Substitutions in a nanobody designed against a ribosomal L7Ae family protein

The target is a ribosomal L7Ae/L30e/S12e/Gadd45 family protein from Bacillota.

Target sequence: MNDSLLPSIGLARKAGKLILGFDAVSTACKNGTAALVLLSEDLSPKSRKEIVRIAQQYEIRWFDAPFQMGDIDRLLHKRAGILAVSDEGFVRMFLKHLPAHEKEDQTI

Starting nanobody, numbered sequentially along the chain: QVQLVESGGGSVQAGGSLRLSCAASGVTSSIRFMGWFRQAPGKQREFVAAIFPKSGGTYYADSVKGRFTITRDNAKNTMYLQMDSLKPEDTAVYYCNAFPPSSSGLYEDYWGQGTQVTVSS

This is the structural model for those sequences.
Amino acid sequence: MNDSLLPSIGLARKAGKLILGFDAVSTACKNGTAALVLLSEDLSPKSRKEIVRIAQQYEIRWFDAPFQMGDIDRLLHKRAGILAVSDEGFVRMFLKHLPAHEKEDQTI
Amino acid sequence: QVQLVESGGGSVQAGGSLRLSCAASGVTSSIRFMGWFRQAPGKQREFVAAIFPKSGGTYYADSVKGRFTITRDNAKNTMYLQMDSLKPEDTAVYYCNAFPPSSSGLYEDYWGQGTQVTVSS
Repeated sequence: MNDSLLPSIGLARKAGKLILGFDAVSTACKNGTAALVLLSEDLSPKSRKEIVRIAQQYEIRWFDAPFQMGDIDRLLHKRAGILAVSDEGFVRMFLKHLPAHEKEDQTI
Repeated sequence: QVQLVESGGGSVQAGGSLRLSCAASGVTSSIRFMGWFRQAPGKQREFVAAIFPKSGGTYYADSVKGRFTITRDNAKNTMYLQMDSLKPEDTAVYYCNAFPPSSSGLYEDYWGQGTQVTVSS
């Protein structure tokens, strides 16, 4: 697990810049408040397909990220597999803390 | 267990500078980030800046970008916030924050008591 990813999620939550869950993230994609979407490794294929389609439709950048819904539950006391950040500073923070292999693949 | 002590707050005229310090002590095997938040009277607490010691990454709220600089002295477990070109809207209580993992595998928030920054016109 990325040593800085969960702390980054916690910081975004405390800063009021984290959006949690399918419905809230879908709404944020549609109204342009989502700047980046992150998906847990254990997100169901159905939920993943639905949120990726929405993110693609509204041109919101998204990534699979190395966390489980259980990690979010322990960190934030709320189980979620779909997250978004609403702030470009936090986008840069997350991109720096994603594994370099995944980041390189997505920029090609 | 982490304890955070802020210092460096005070009163300055608009356009002036201040430097805040936050010293971390206690059982600190791995602080994963340190940051500054602020709260003005009648407003919600807002993010100001953060630093991740391992990567050296720094992050700023848009309202302070270009005016504030966060740094860390790893040897002293001390974080600094250099605040230049201060504006009256920067007036707030500034809080130091750290978010290390606990022994139970959960993350715990640690906050300082706050330091007042007042910027007058």

All structures and effects on binding described here are computed predictions, with no laboratory measurement behind them.

What happens when the binder's Tyr107, in CDR3, is changed to His?

Result: The mutant ranks lower than the starting design, which remains the running best. Tyr107 lies against the target's Leu6 and Leu75, whereas with His the complex cannot be modelled reliably. His keeps a flat ring but is smaller and more polar, so it probably covers the two leucines less well.

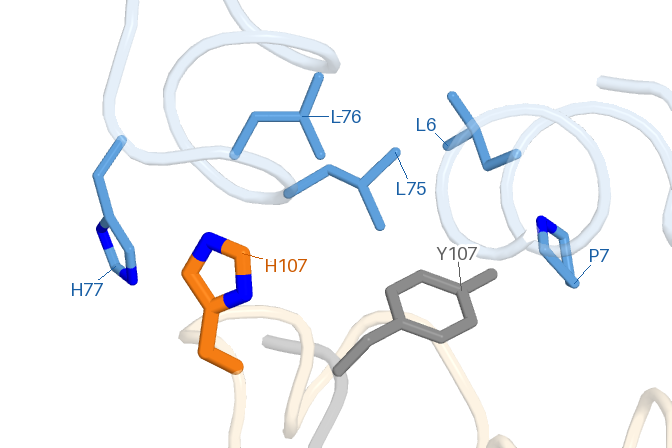
Tyr107 to His, laid onto the earlier pose near the target's Leu6, Pro7 and Leu75, with the old side chain gray, the new one orange and target residues blue. In every panel, a dashed line is a polar contact in that particular model; the description keeps to bonds found in a majority of the models.

How does the binder fare with Tyr107 to Ile?

Result: Predicted binding is greatly reduced, and Tyr stays. Again no dependable binding arrangement emerges. Ile is hydrophobic, like the target's Leu6 and Leu75, but it is short and branched. Taken with the His mutant, this suggests that the starting design benefits from the reach and broad face of a large aromatic ring here.

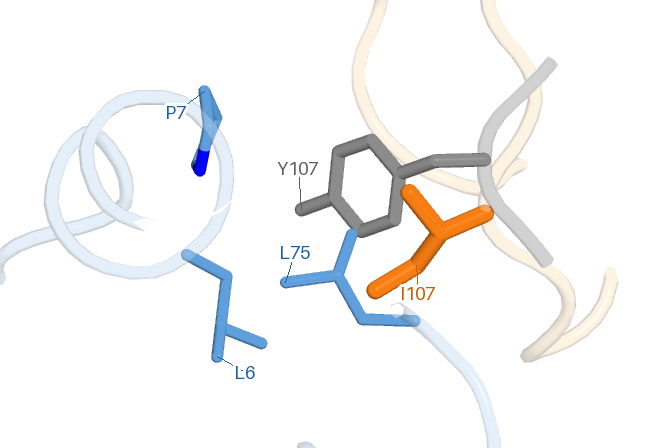
Tyr107 to Ile, with the target's Leu6, Pro7 and Leu75.

What is the effect of Asn97 to Gln, at the base of the binder's CDR3?

Result: This mutant ranks far lower and is dropped. Asn97 only grazes the target's Lys14, yet with Gln the binder's placement becomes uncertain. Both side chains end in an amide and differ by a single methylene group, so there may be little room for extra length.

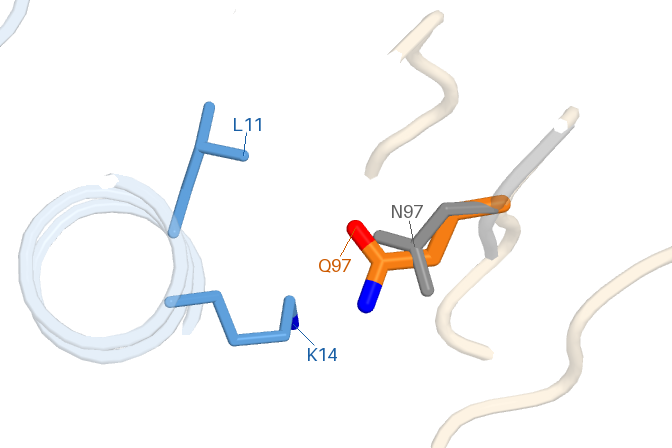
Asn97 to Gln, laid onto the earlier pose beside the target's Leu11 and Lys14.

What follows from Asp109 to Tyr in the binder's CDR3?

Result: The substitution is predicted to be very damaging, so Asp is retained. Asp109 rests against the target's Lys14 and forms a salt bridge with it, while the Tyr mutant yields no trustworthy model of the complex. A bulky, neutral ring cannot supply that charge pairing and may also crowd the lysine.

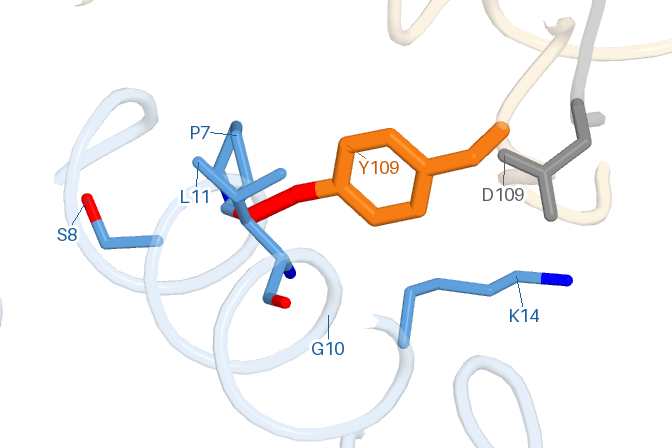
Asp109 to Tyr, with the target's Pro7, Leu11 and Lys14 among the residues drawn.

How does Asn97 to Arg in the binder compare with the running best?

Result: It is expected to reduce affinity sharply, and the starting design stands. The light contact between Asn97 and the target's Lys14 gives way to a complex too uncertain to interpret. Arg would bring a positive charge close to the lysine, but neutral Gln also ranks far lower, so excess length is the simpler explanation for both.

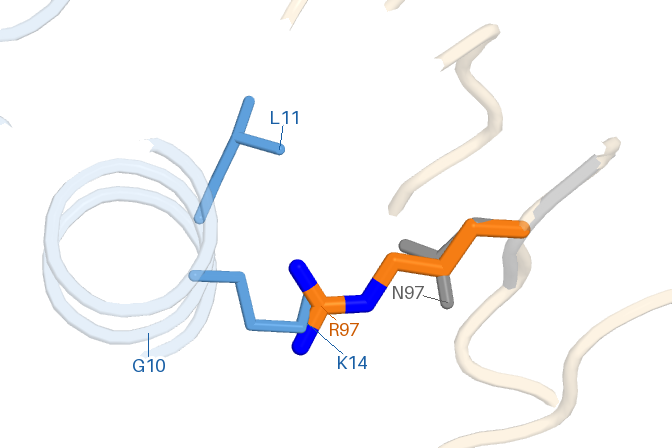
Asn97 to Arg, laid onto the earlier pose near the target's Gly10, Leu11 and Lys14.

What does Lys54 to Asp do in the binder's CDR2?

Result: Predicted binding is improved, and this mutant becomes the running best. Lys54 forms a salt bridge with Asp3, in a loop at the target's N-terminus, whereas Asp54 has no consistent contact with the target. Losing a salt bridge does not explain a gain. It does suggest that this pair contributes little, as is often true of charge pairs exposed to water.

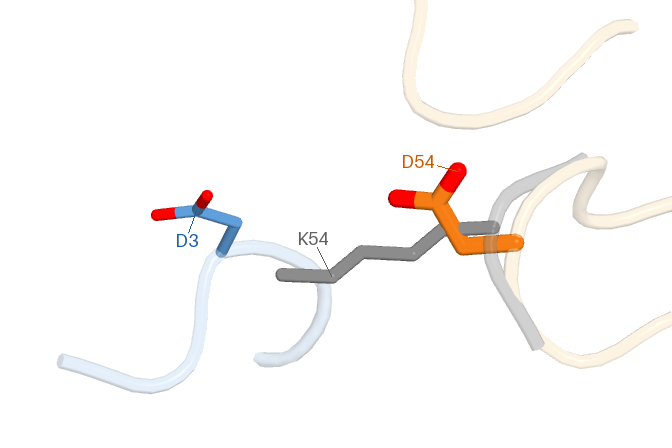
Lys54 to Asp, with the target's Asp3.

With Asp54 in place, what comes of Leu106 to Ile in the binder's CDR3?

Result: Predicted binding is essentially unchanged, and the running best keeps Leu. Neither residue makes lasting contact with the target. The two have the same size and similar hydrophobicity, so the exchange probably alters little that the interface depends on.

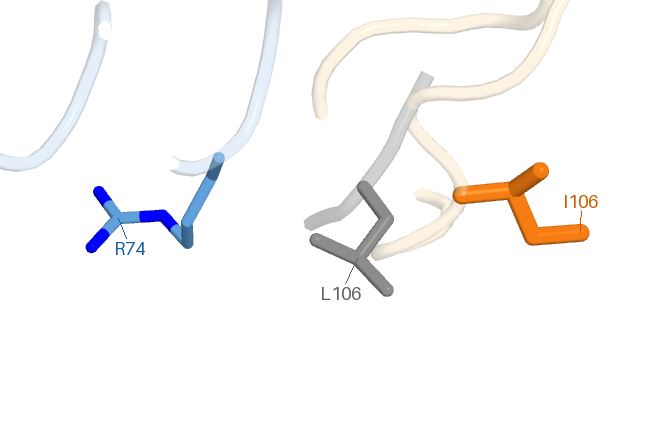
Leu106 to Ile, with the target's Arg74.

What happens with Phe33 to Ala in the binder's CDR1?

Result: The mutant ranks lower and is set aside. In the running best, Phe33 touches the target's Pro7 and Leu11, but Ala reaches only Pro7. Other binder contacts adjust, with Phe99 picking up Leu11 and Phe47 losing it. A methyl group probably leaves space unfilled against this target helix and offers no polar interaction in return.

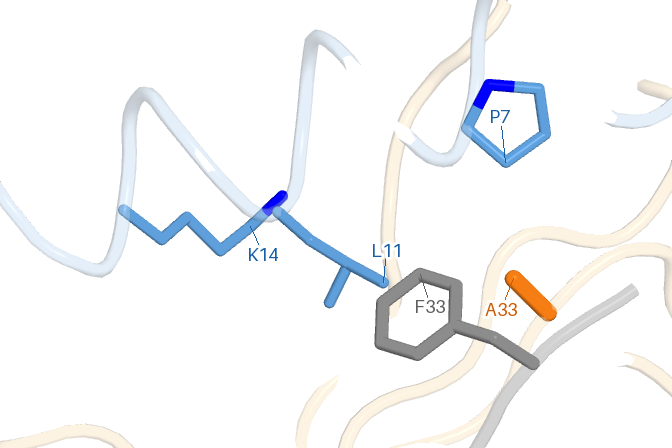
Phe33 to Ala, with the target's Pro7, Leu11 and Lys14.

How does the design respond to Pro100 to Ala in the binder's CDR3?

Result: The substitution is expected to enhance affinity, and it joins Asp54 in the running best. Neither Pro nor Ala engages the target consistently, but contacts change elsewhere. The binder's Phe33 now meets the target's Lys14, Phe52 meets Pro7, and Tyr59 hydrogen bonds to Asp87. Meanwhile, the binder's Arg32 loses its salt bridge with Asp3, Phe37 leaves Leu11, and Phe52 leaves His97.

Proline restricts the backbone, so removing it may let CDR3 and its neighbours settle differently. With both gains and losses, no single contact accounts for the outcome.

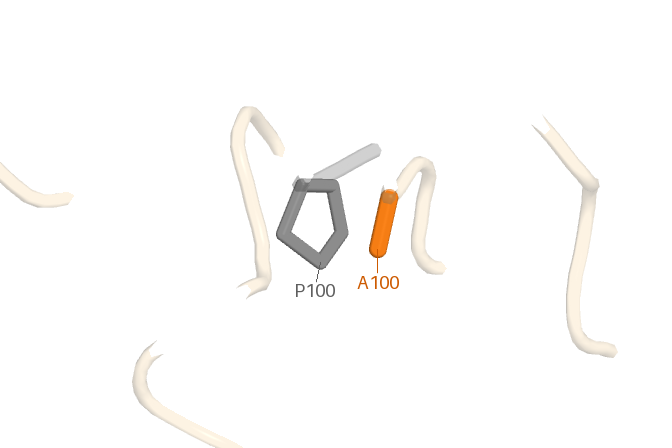
Pro100 to Ala, with no target residue close enough to be drawn.

What is the effect of Arg32 to Asp in the binder's CDR1?

Result: Predicted binding is strongly reduced, so Arg stays. Both side chains lie against the target's Pro7, and that contact therefore does not explain the drop. One possibility is that a long, positive side chain suits the neighbourhood of the target's acidic Asp3 better than a short, negative one, even without a persistent salt bridge.

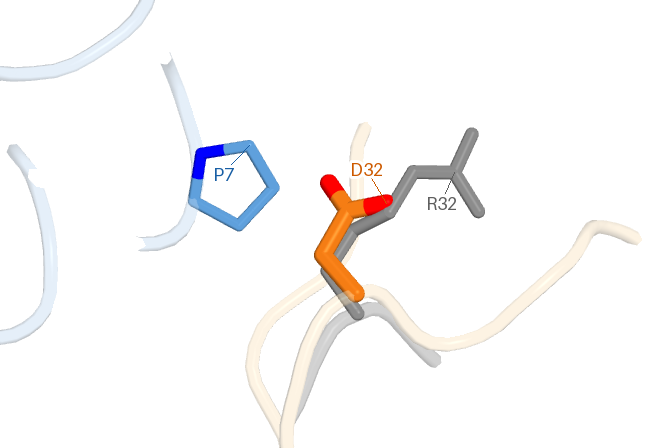
Arg32 to Asp, with the target's Pro7.

Where does the binder's Phe33 to Gln rank?

Result: It ranks higher, giving a running best with Gln33, Asp54 and Ala100. Phe33 lies against the target's Pro7, Leu11 and Lys14, and Gln trades these contacts for a hydrogen bond to Lys14. The binder also shifts on the target. Its Phe37 regains Leu11, Phe47 meets Phe90 and Phe52 returns to His97, while Tyr59 gives up Phe90 and Asp87, including the hydrogen bond to the latter.

Unlike Ala, Gln has the length and the amide oxygen to accept a hydrogen bond from the lysine. It plausibly satisfies that polar group while the surrounding phenylalanines cover the hydrophobic surface, although the new bond and the shift cannot be credited separately.

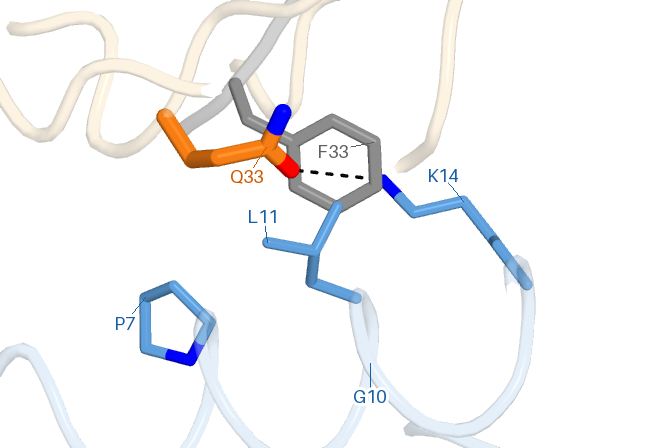
Phe33 to Gln, with the target's Pro7, Gly10, Leu11 and Lys14.

What does the binder's Leu106 to Ile do in this new background?

Result: The substitution is predicted to be tolerated, with no clear gain, and is not carried forward. As before, neither side chain holds a contact with the target. The shift of the binder has apparently not made this position sensitive to the exchange.

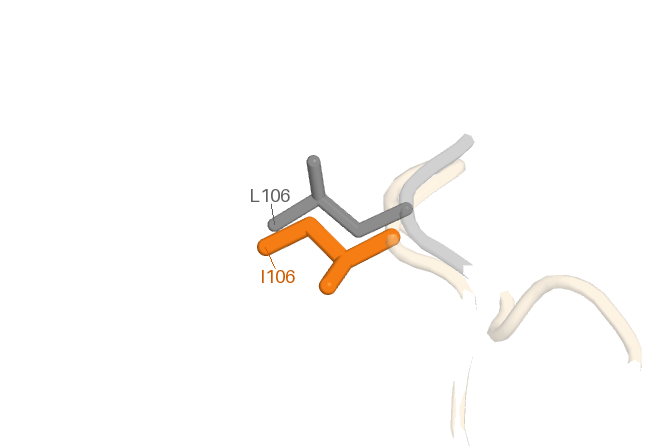
Leu106 to Ile, with no target residue within drawing range.

What about Ser102 to Asn, also in the binder's CDR3?

Result: The mutant ranks about level with the running best, which keeps Ser. Both residues are small and polar, and neither has a regular partner on the target. They probably serve equally well in this part of the loop.

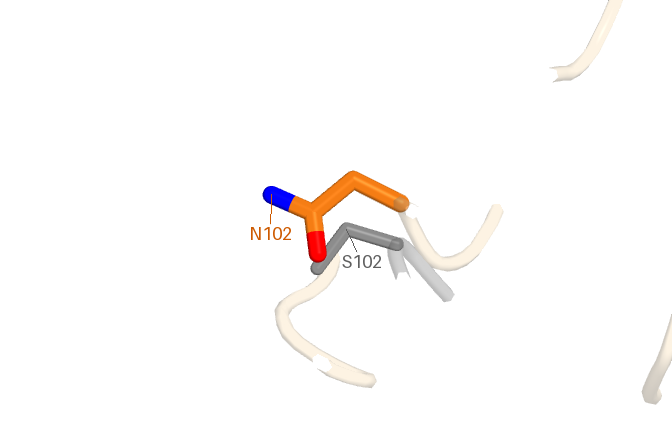
Ser102 to Asn, shown without target residues because none is near enough.

How does Ser30 to Gln in the binder's CDR1 affect the design?

Result: Predicted binding is reduced, and Ser is retained. Neither residue makes sustained contact with the target, so the contacts offer no explanation. An effect on the shape of CDR1, which also carries Arg32 and Gln33, is possible but unconfirmed.

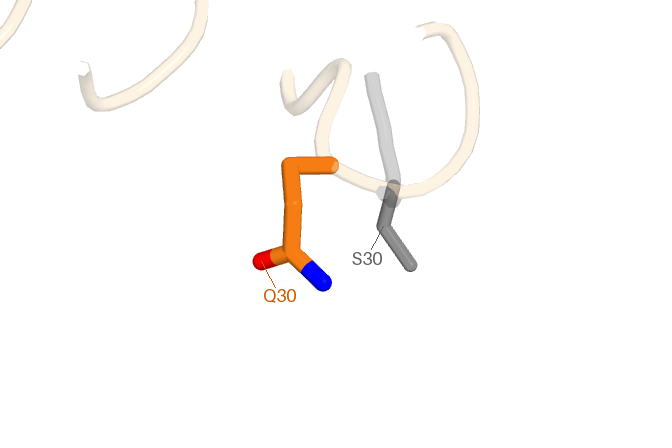
Ser30 to Gln, with the old binder laid onto the new pose and no target residue close enough to be drawn.

What follows from Tyr59 to Asn in the binder's CDR2?

Result: The mutant ranks far lower and is discarded. Tyr59 sits against the target's helical Met93 and His97 and also hydrogen bonds to His97. With Asn, the position of the binder can no longer be predicted with confidence. Asn can form hydrogen bonds too, but it probably lacks both the reach to the histidine and the surface to cover the methionine.

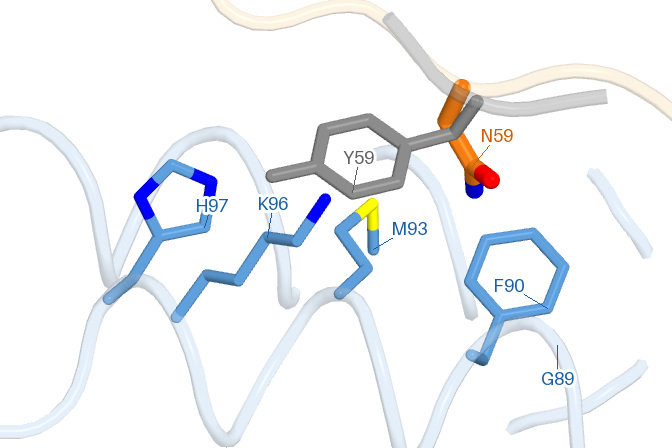
Tyr59 to Asn, with the target's Phe90, Met93, Lys96 and His97 among the residues drawn.

What happens with Pro53 to Thr in the same binder loop?

Result: The substitution is predicted to be highly damaging, so Pro stays. Neither residue touches the target consistently, but the mutant loses the hydrogen bond from the binder's Gln33 to the target's Lys14. Pro53 may hold CDR2 in a shape that supports the neighbouring CDR1. Compared with Pro100, it shows that each proline has to be judged in its own setting.

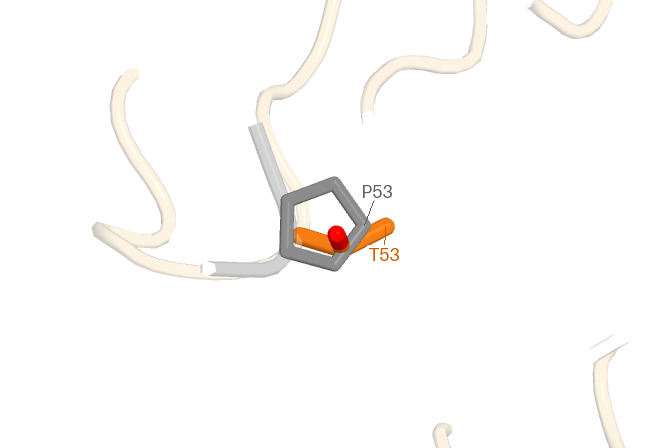
Pro53 to Thr, with no target residue near enough to appear.

How does the binder fare with Arg32 to Gln?

Result: A large loss of affinity is expected, and the running best is unchanged. Arg32 now hydrogen bonds to the backbone of the target's Asp3 and rests on Pro7, while Gln keeps only the Pro7 contact. The binder's Tyr59 also loses its packing and hydrogen bond with the target's His97. Since both neutral Gln and acidic Asp rank far lower, Arg's length and positively charged, hydrogen-donating tip probably matter here.

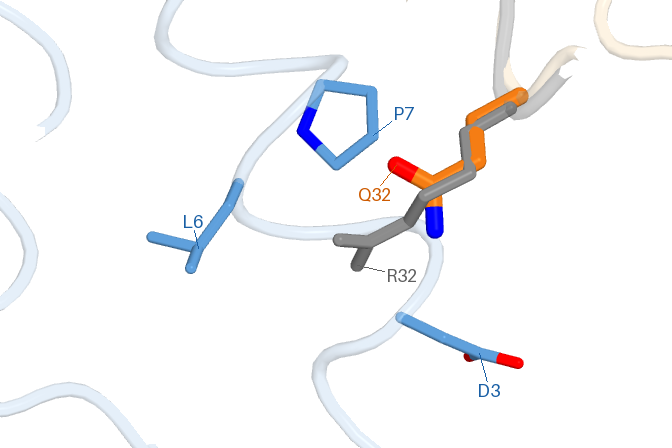
Arg32 to Gln, with the target's Asp3, Leu6 and Pro7.

The best design overall carries Phe33 to Gln, Lys54 to Asp and Pro100 to Ala. It ranks far higher than the starting design, and its interface is predicted with confidence.

Final nanobody sequence: QVQLVESGGGSVQAGGSLRLSCAASGVTSSIRQMGWFRQAPGKQREFVAAIFPDSGGTYYADSVKGRFTITRDNAKNTMYLQMDSLKPEDTAVYYCNAFAPSSSGLYEDYWGQGTQVTVSS

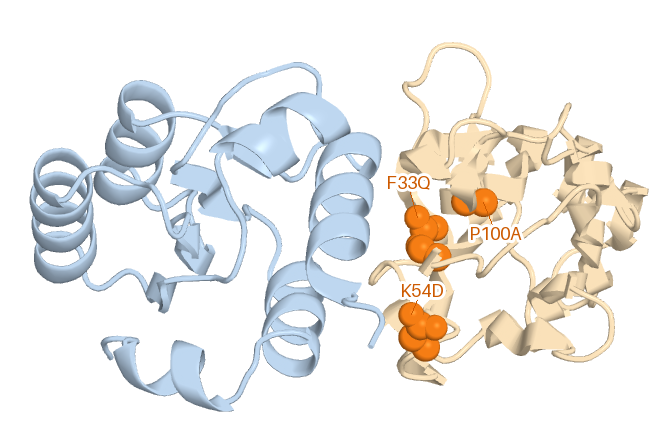
The whole final complex, with the target pale blue, the binder pale orange and the side chains that differ from the start as orange spheres.

The predictions favor a binder that covers the target's hydrophobic helical surface with aromatic side chains. The binder's Phe37 and Phe47, helped by Ala50, cover Leu11, and both rings also reach Ala15. Phe52 stretches from Pro7 and Leu11 to Met93 and His97, and Phe99 meets Pro7 and Leu75. These roles come from modelled contacts, as none of these binder positions is substituted. At binder position 59, the predictions favor Tyr, which combines packing with a hydrogen bond to the target's His97.

Around the target's Lys14, they favor acidic or amide side chains of the right length: the binder's Asp109 for a salt bridge, and Gln33 and Asn97 for hydrogen bonds, with Trp111 alongside. Near the target's Asp3, they favor Arg at binder position 32, whereas Lys54 and its salt bridge are dispensable. Away from direct contact, they prefer the binder's Ser30, Pro53, Asp54 and Ala100, and allow conservative changes at 102 and 106.

The binder changes to avoid, by these predictions, are longer side chains at 97, a bulky neutral residue at 109, and shorter ones such as Asp or Gln at 32, Ala at 33 and Asn at 59. Tyr107 is also preferred over His or Ile in the starting design, although it has no steady target contact in the final model.